# Shaping a minibinder for dephospho-CoA kinase

The target was the GTP-dependent dephospho-CoA kinase of *Methanospirillum hungatei* JF-1, an enzyme of coenzyme A biosynthesis. The site combined its C-terminal segment with residues near the N-terminus and a neighbouring loop. All structures and binding effects described here were predicted by computation, not measured in experiments.

Target sequence: MRILPARHRQLFKEPFGTLFHSFEEVLKFLPGKTVFSVGDVVTANLLRAGRPPEVAIVDGHTMRQPYPGVNIPEYHQLLVKNPAGGLTEDLIDATQIAASRQGTVIQVEGEEDLAVVPLAMHAPLGTVILYGQPGEGVVLLSITPAMKKRAEELFTCFEEVSTPTAREVFNI

Starting binder, 71 residues: QPPAEGYRDLSPRQQRQLRRNLRRRYGITEASEDDLDRVADLLFEGESAAEEFEMLVVELIVRQEARRAAQ

Predicted structure:
């Protein structure tokens, strides 16, 4: 799996796309587009507006119970684990499957917010990705060749964490 | 080579050496001995535990960084 090092976190504090202060402001940009969502709040808002996303990435995290506002039972369900500050191979692979299959929900045990990076890398051109910016609003990301290149650059900020053999650790 | 089937079968000296090497490899100098014992157990479980090993290592790194930023 990969980890986002503390030295690169500043790059991820800037919105990756256009920041809007309210969800209602983004609705006018969605007609005629394929829409992907990352985060429970954005996904719930799309469902409430009667505009379900073609792909949703949601966190299975609740205080004590499943999060009931983001269930799309007719969609294909992918279940993956992802720690805070990390990207697992399963989550990266799930973003590739979801971008090509569509009609897919990725249910993340852990944190889903960094998944916007591999999702943008795999999304078809012309796709709109919506994700929440904590305390600021909602980001609209239009998938262009330039935005795919930028997502790939952000992905290079992640560092691999691998499993050594016991022999390798003893030989240090 | 380690002669043991599992981490807990190592001598106390070998266990201490492995914990020191894991701290150095991942920079997790603030990890407790209990946390490093868990990391070492997962290391000895082999490929079937590789994902859980990596998830625990990432958790320990992120926790350490969060504690340092709060100080």
């Amino acid at each position: 799996m990969r980890i986002l090092p503390a030295r690169h976190r500043q790059l991820f504090k800037e919105p990756f796309g256009t920041l809007f202060h309210s969800f209602e402001e983004v609705l006018k940009f969605l007609p005629g587009k394929t829409v992907f969502s990352v985060g429970d709040v954005v996904t719930a808002n799309l469902l409430r507006a009667g505009r379900p996303p073609e792909v949703a990435i949601v966190d299975g995290h609740t205080m004590r119970q499943p999060y009931p506002g983001v269930n799309i039972p007719e969609y294909h369900q992918l279940l993956v684990k992802n720690p805070a500050g990390g990207l697992t191979e399963d989550l990266i692979d799930a973003t590739q499957i979801a971008a090509s299959r569509q009609g897919t929900v990725i249910q993340v045990e852990g944190e889903e917010d960094l998944a916007v990076v591999p999702l943008a890398m795999h999304a078809p051109l012309g796709t709109v990705i919506l994700y929440g910016q904590p305390g600021e609003g909602v980001v609209l990301l239009s998938i262009t060749p330039a935005m795919k290149k930028r997502a790939e650059e952000l992905f290079t900020c992640f560092e691999e964490v691998s499993t050594p053999t016991a022999r390798e650790v003893f030989n240090i | 080579q380690p002669p043991a089937e599992g981490y807990r079968d190592l001598s106390p000296r070998q266990q201490r050496q492995l914990r020191r090497n894991l701290r150095r490899r991942y920079g997790i100098t603030e990890a407790s001995e209990d946390d490093l014992d868990r990391v070492a157990d997962l290391l000895f479980e082999g490929e079937s535990a590789a994902e859980e090993f990596e998830m625990l290592v990432v958790e320990l790194i992120v926790r350490q960084e969060a504690r340092r930023a709060a100080q």

The binder's N-terminal loop and first two helices gathered around target Pro164, Ala166, Val169 and Phe170. Its third helix ran from target Thr163 across Met1, Ile3 and Pro83 to Arg9. Each trial modified the best design so far, called the working design, and was compared with it.

## The third helix and the target's C-terminal patch

Trial 1 introduced A50R/M55P, and computed binding went down sharply. Binder Ala50 had made a backbone hydrogen bond to target Thr163, while Met55 had rested against target Met1, Lys81 and Pro83. The variant could not be placed reliably. Proline lacks the backbone hydrogen that a helix needs and may have disrupted the third helix, although its effect was not separated from the arginine's.

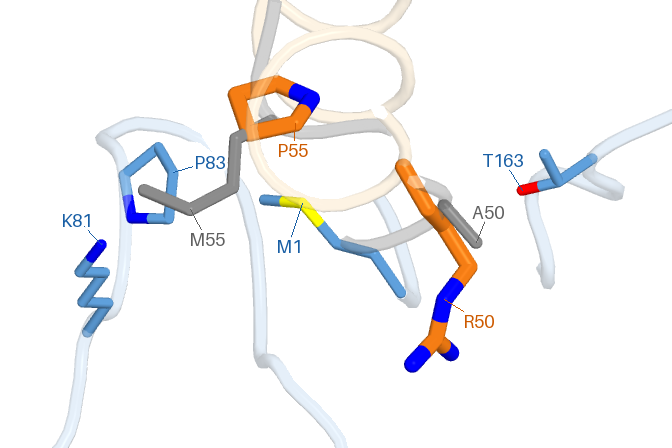
A50R/M55P near target Met1, Lys81, Pro83 and Thr163, with old side chains gray, new ones orange and target residues blue. These views use one predicted model apiece and draw its polar contacts as dashes; the text goes by what most predictions agree on, which may be fewer bonds.

With P3L/L18F in trial 2, the modelled interaction got stronger. Binder Pro3 had made no steady contact, whereas Leu3 reached target Ala166, Arg167 and Phe170. In the first helix, Phe18 kept leucine's contacts with target Val169 and Phe170 and added Ala166. Fuller coverage of this largely nonpolar patch probably outweighed losses elsewhere, including binder Ala50's hydrogen bond. Both substitutions entered the working design.

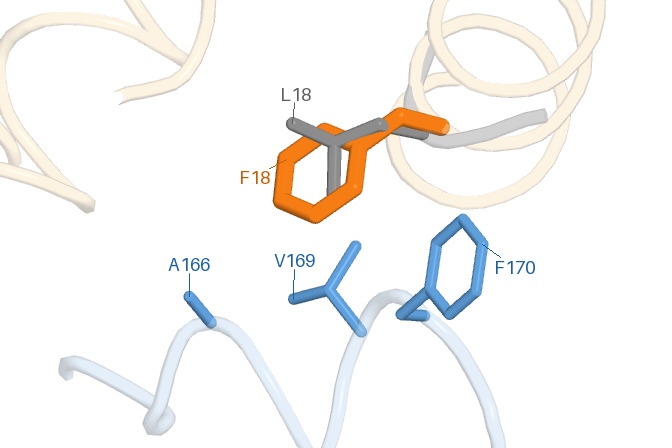
L18F beside target Ala166, Val169 and Phe170.

Computed binding went down with L43A/E51Q in trial 3. In the second helix, Leu43 had covered target Pro164, Thr165, Ala166 and Val169; alanine only grazed Pro164 and Ala166. Binder Gln51 removed a negative charge near target Asp90, but any relief was apparently too small to offset the lost packing.

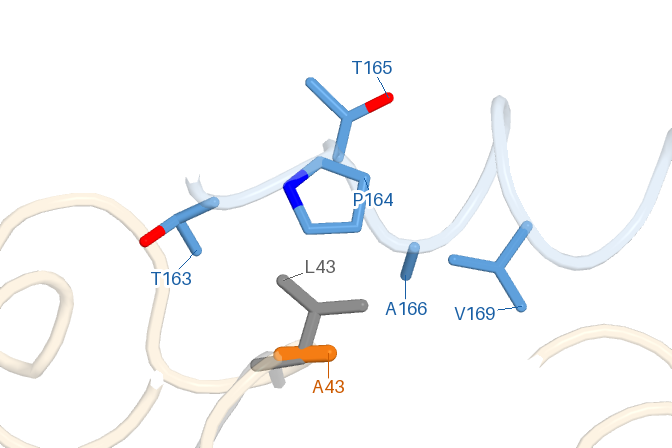
L43A with target Thr163 through Ala166 and Val169.

Trial 4 combined R25M/V58F, and the modelled interaction became much weaker. Binder Met25 retained target Pro164 and added Val169 and Ile172. Binder Val58 had sat among target Met1, Ile3, Pro83 and Val161; phenylalanine exchanged Val161 for Gly85 and Gly86. Binder Glu54 lost its hydrogen bond to target Met1, and Glu65 its salt bridge to target Arg9, suggesting that the ring displaced the third helix.

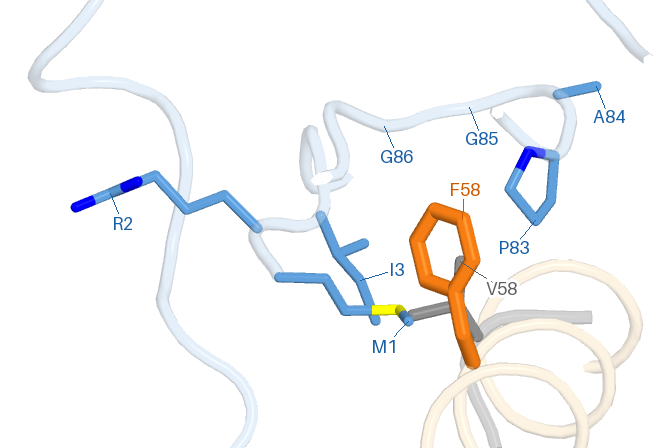
V58F between target Met1 through Ile3 and Pro83 through Gly86.

## The binder's N-terminal loop and polar contacts

In trial 5, L3P/G6A brought computed binding down slightly. Restoring the binder's proline gave up that position's contacts with target Ala166 and Arg167, leaving only Phe170. Neither glycine nor alanine at binder position 6 touched the target steadily. This was consistent with a modest contribution from Leu3, which stayed.

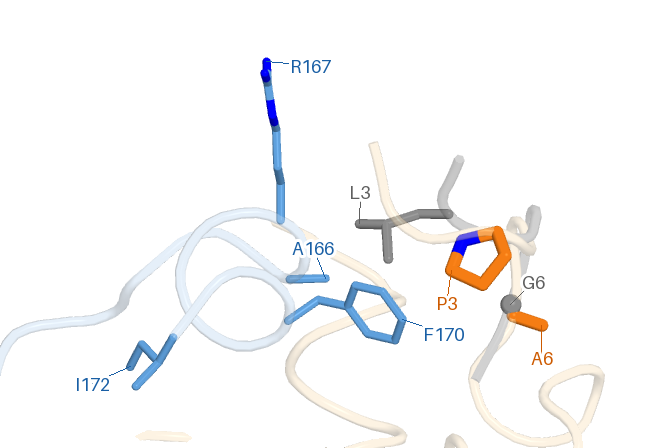
L3P/G6A with target Ala166, Arg167, Phe170 and Ile172.

The modelled interaction was essentially unchanged by E54Q/V62I in trial 6. Binder Gln54 preserved glutamate's hydrogen bonds to target Thr163 and the Met1 backbone, adding one to the Val161 backbone, as an amide can both donate and accept. Binder position 62 moved from target Ala84 to Ile3 and Gly85. With no net benefit, the pair was not kept.

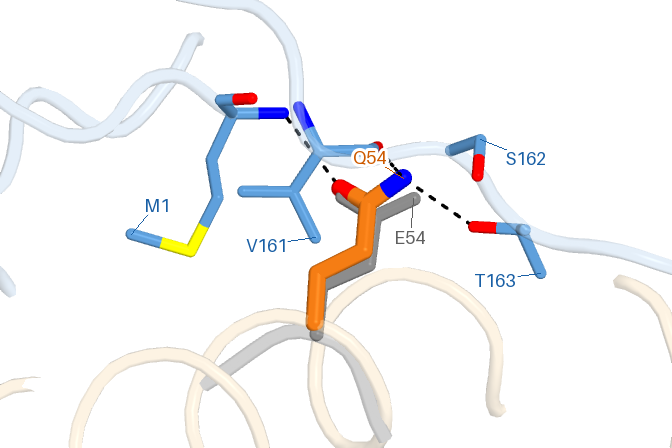
E54Q beside target Met1, Val161, Ser162 and Thr163.

## The first helix and its partners across the site

Trial 7 tested R25F/I61R, and computed binding fell steeply. Binder Arg25 had lain against target Pro164, and Ile61 against target Ile3. No dependable arrangement emerged for the variant. Placing a charge against nonpolar Ile3 was a plausible cost, but the phenylalanine could also have contributed.

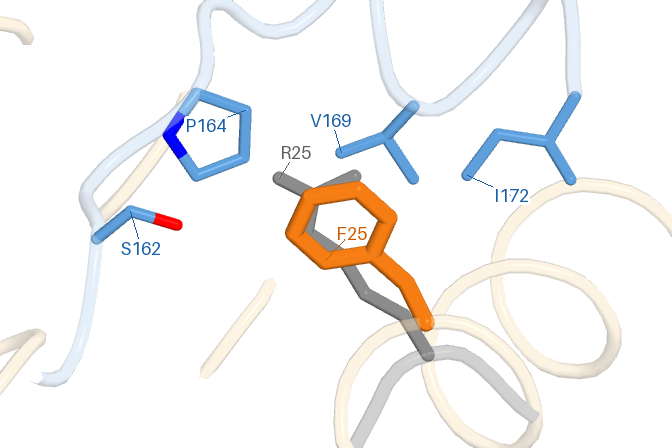
R25F with target Ser162, Pro164, Val169 and Ile172.

After R25W/A50H in trial 8, the modelled interaction was slightly weaker. Binder Trp25 kept target Pro164, reached Ile172 and hydrogen-bonded to Ser162, while His50 replaced alanine's packing against target Thr163 with a hydrogen bond. However, binder Leu43 lost target Pro164, Thr165 and Ala166. The new polar contacts may have come at the expense of more useful packing.

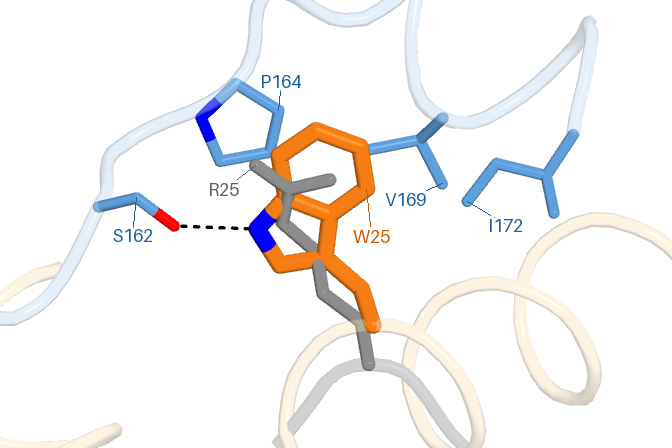
R25W with target Ser162, Pro164, Val169 and Ile172.

Trial 9, F18V/L22Y, sent computed binding far down. Binder Phe18 and Leu22 had both touched target Val169, and the variant's position was too uncertain to assign new contacts. Valine is short and a poor helix former, while tyrosine is bulkier than leucine, so either could have spoiled this face of the helix.

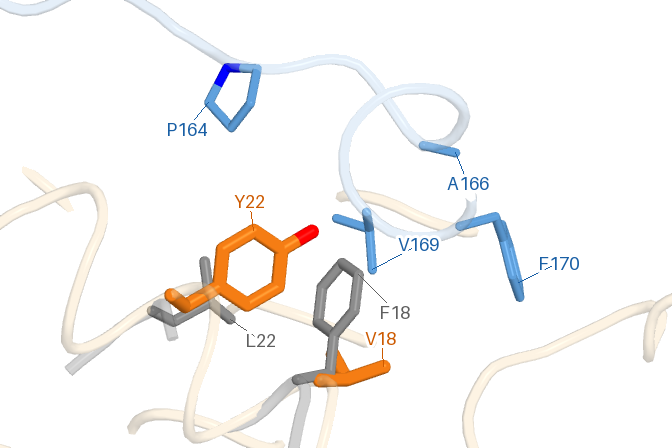
F18V/L22Y with target Pro164, Ala166, Val169 and Phe170.

## Along the third helix

Trial 10 made the single substitution E51N, and computed binding stayed about level. Binder Glu51 had been close to the like charge of target Asp90; asparagine made no lasting contact. That repulsion therefore seemed to cost little, and the working design kept Glu51.

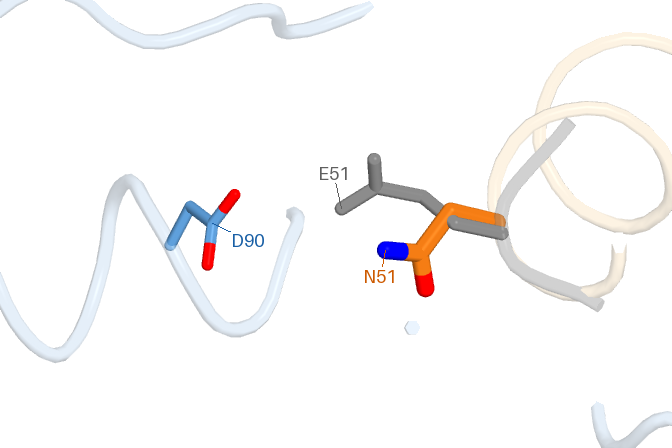
E51N near target Asp90.

The modelled interaction got much weaker with R25E/V62Y in trial 11. Binder Val62 had touched target Ala84; tyrosine also reached Gly85 and Arg9, and binder Glu65 lost its salt bridge to that arginine. Binder Glu25 reversed a charge and traded target Pro164 for Ile172. Either crowding by the ring or the charge reversal could have been responsible.

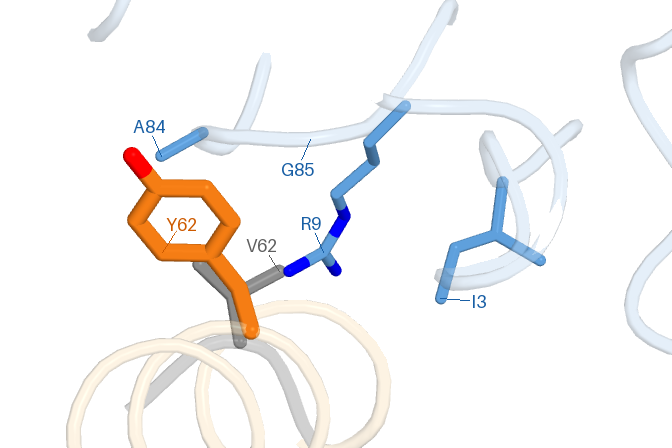
V62Y among target Ile3, Arg9, Ala84 and Gly85.

Trial 12 paired L43I/V62Y, and computed binding again dropped a long way. Binder Ile43 lacked leucine's contact with target Val169, Tyr62 touched target Ala84 and Gly85, and Tyr26 lost its hydrogen bond to target Ser162. Two large declines sharing Tyr62 cast suspicion on its bulk, although it was never tested alone.

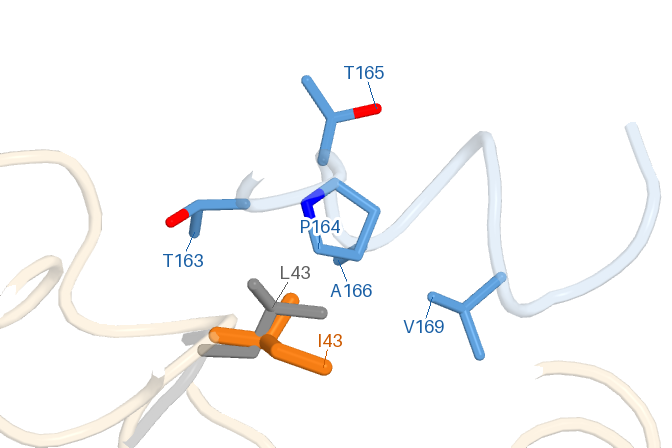
L43I with target Thr163 through Ala166 and Val169.

With G6R/M55I in trial 13, computed binding went up slightly. Binder Ile55 kept methionine's contacts with target Lys81 and Pro83 and exchanged Met1 for Thr88. Binder Arg6, like glycine, had no steady partner. The branched side chain may have fitted the target loop better, but an indirect effect of arginine remained possible. Both substitutions were carried forward.

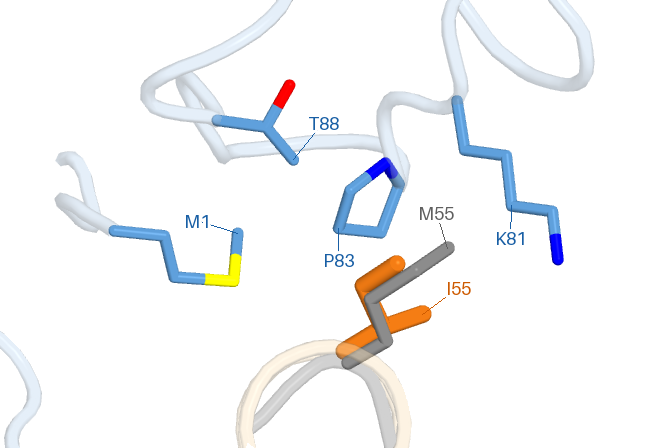
M55I beside target Met1, Lys81, Pro83 and Thr88.

Trial 14 introduced R24I/V58E, which greatly weakened the modelled interaction. Binder Arg24 had only brushed target Ile172, whereas Val58 had nestled among target Met1, Ile3, Pro83 and Val161. No reliable complex was predicted. The cost of burying a carboxylate in those nonpolar surroundings offered the likelier explanation.

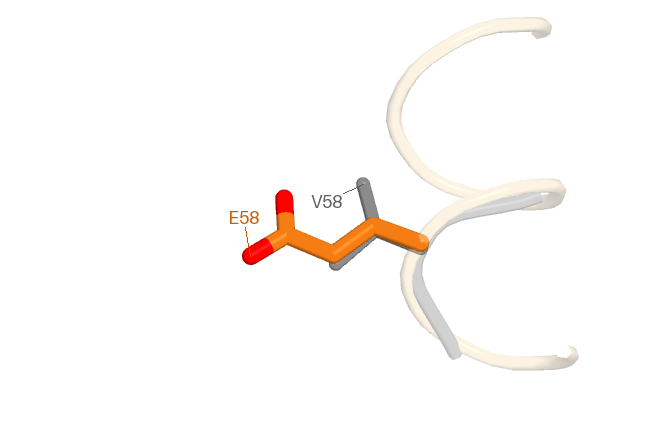
V58E, with the old binder laid onto the new pose and no target residue close enough to draw.

## Around target Phe170

In trial 15, F18M made the modelled interaction stronger. Binder Met18 kept target Val169 and Phe170 but gave up Ala166, while neighbouring Gln17 gained packing against target Phe170 and a hydrogen bond to its backbone. Flexible methionine may have let the helix settle more favourably than the rigid ring had. It joined the working design.

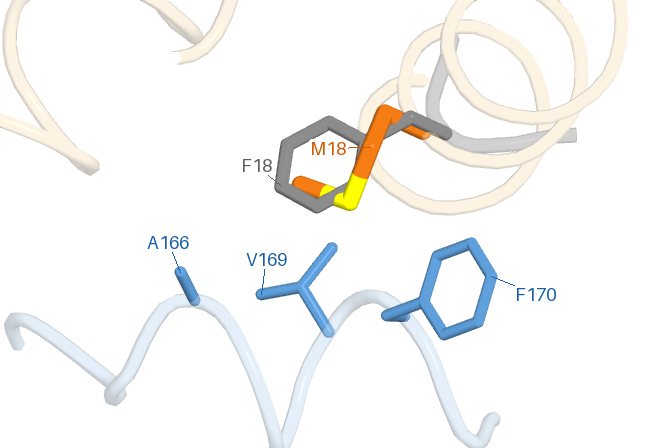
F18M beside target Ala166, Val169 and Phe170.

Computed binding hardly moved with L3W/F53Y in trial 16. Binder Trp3 touched the same target residues as leucine, and Tyr53, like phenylalanine, lay against target Thr163 and Pro164. Binder Tyr26 lost its hydrogen bond to target Ser162. The larger side chains found no new partners and were not retained.

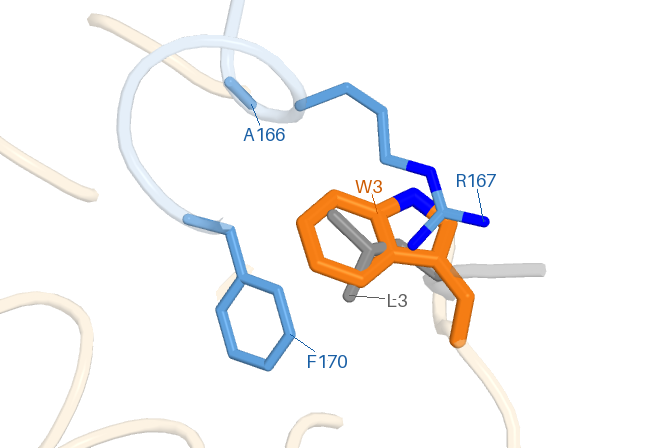
L3W beside target Ala166, Arg167 and Phe170.

## The whole interface

The best design came from trial 15 and carried P3L/G6R/L18M/M55I relative to the start. Its modelled interaction was much stronger than the starting binder's, and its interface was predicted with confidence.

Final sequence: QPLAERYRDLSPRQQRQMRRNLRRRYGITEASEDDLDRVADLLFEGESAAEEFEILVVELIVRQEARRAAQ

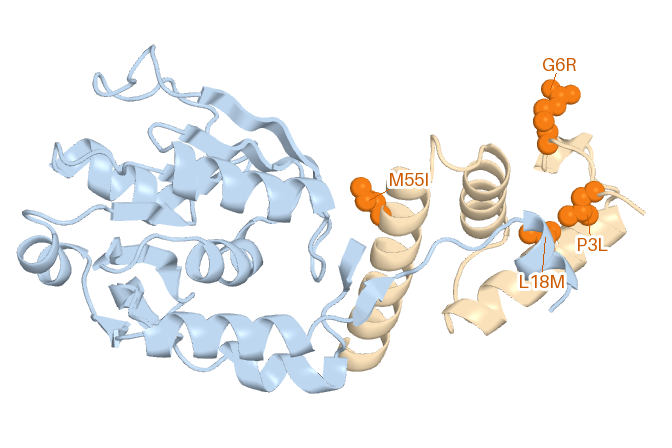
The final complex, with the target pale blue, the binder pale orange and side chains that differ from the start as orange spheres.

The predictions favoured nonpolar coverage of two target patches. Around target Ala166, Val169 and Phe170, they preferred a sizeable hydrophobic residue at binder position 3, methionine over phenylalanine at 18, and retention of leucine at 22 and 43. Around target Met1, Ile3 and Pro83, they favoured compact aliphatic side chains: binder Ile55, Val58 and Ile61. Polar contacts completed the interface, with binder Gln17, Asn21, Tyr26 and Glu54 bonding to the target backbone and Glu65 pairing with target Arg9. Glutamine at binder position 54 and asparagine at 51 were tolerated.

The changes to avoid were less certain, because each came paired with another. In the binder, the predictions argued against proline within the third helix, charge at 58 or 61, aromatic bulk at 22, 58 or 62, short side chains at 18 or 43, and replacing Arg25.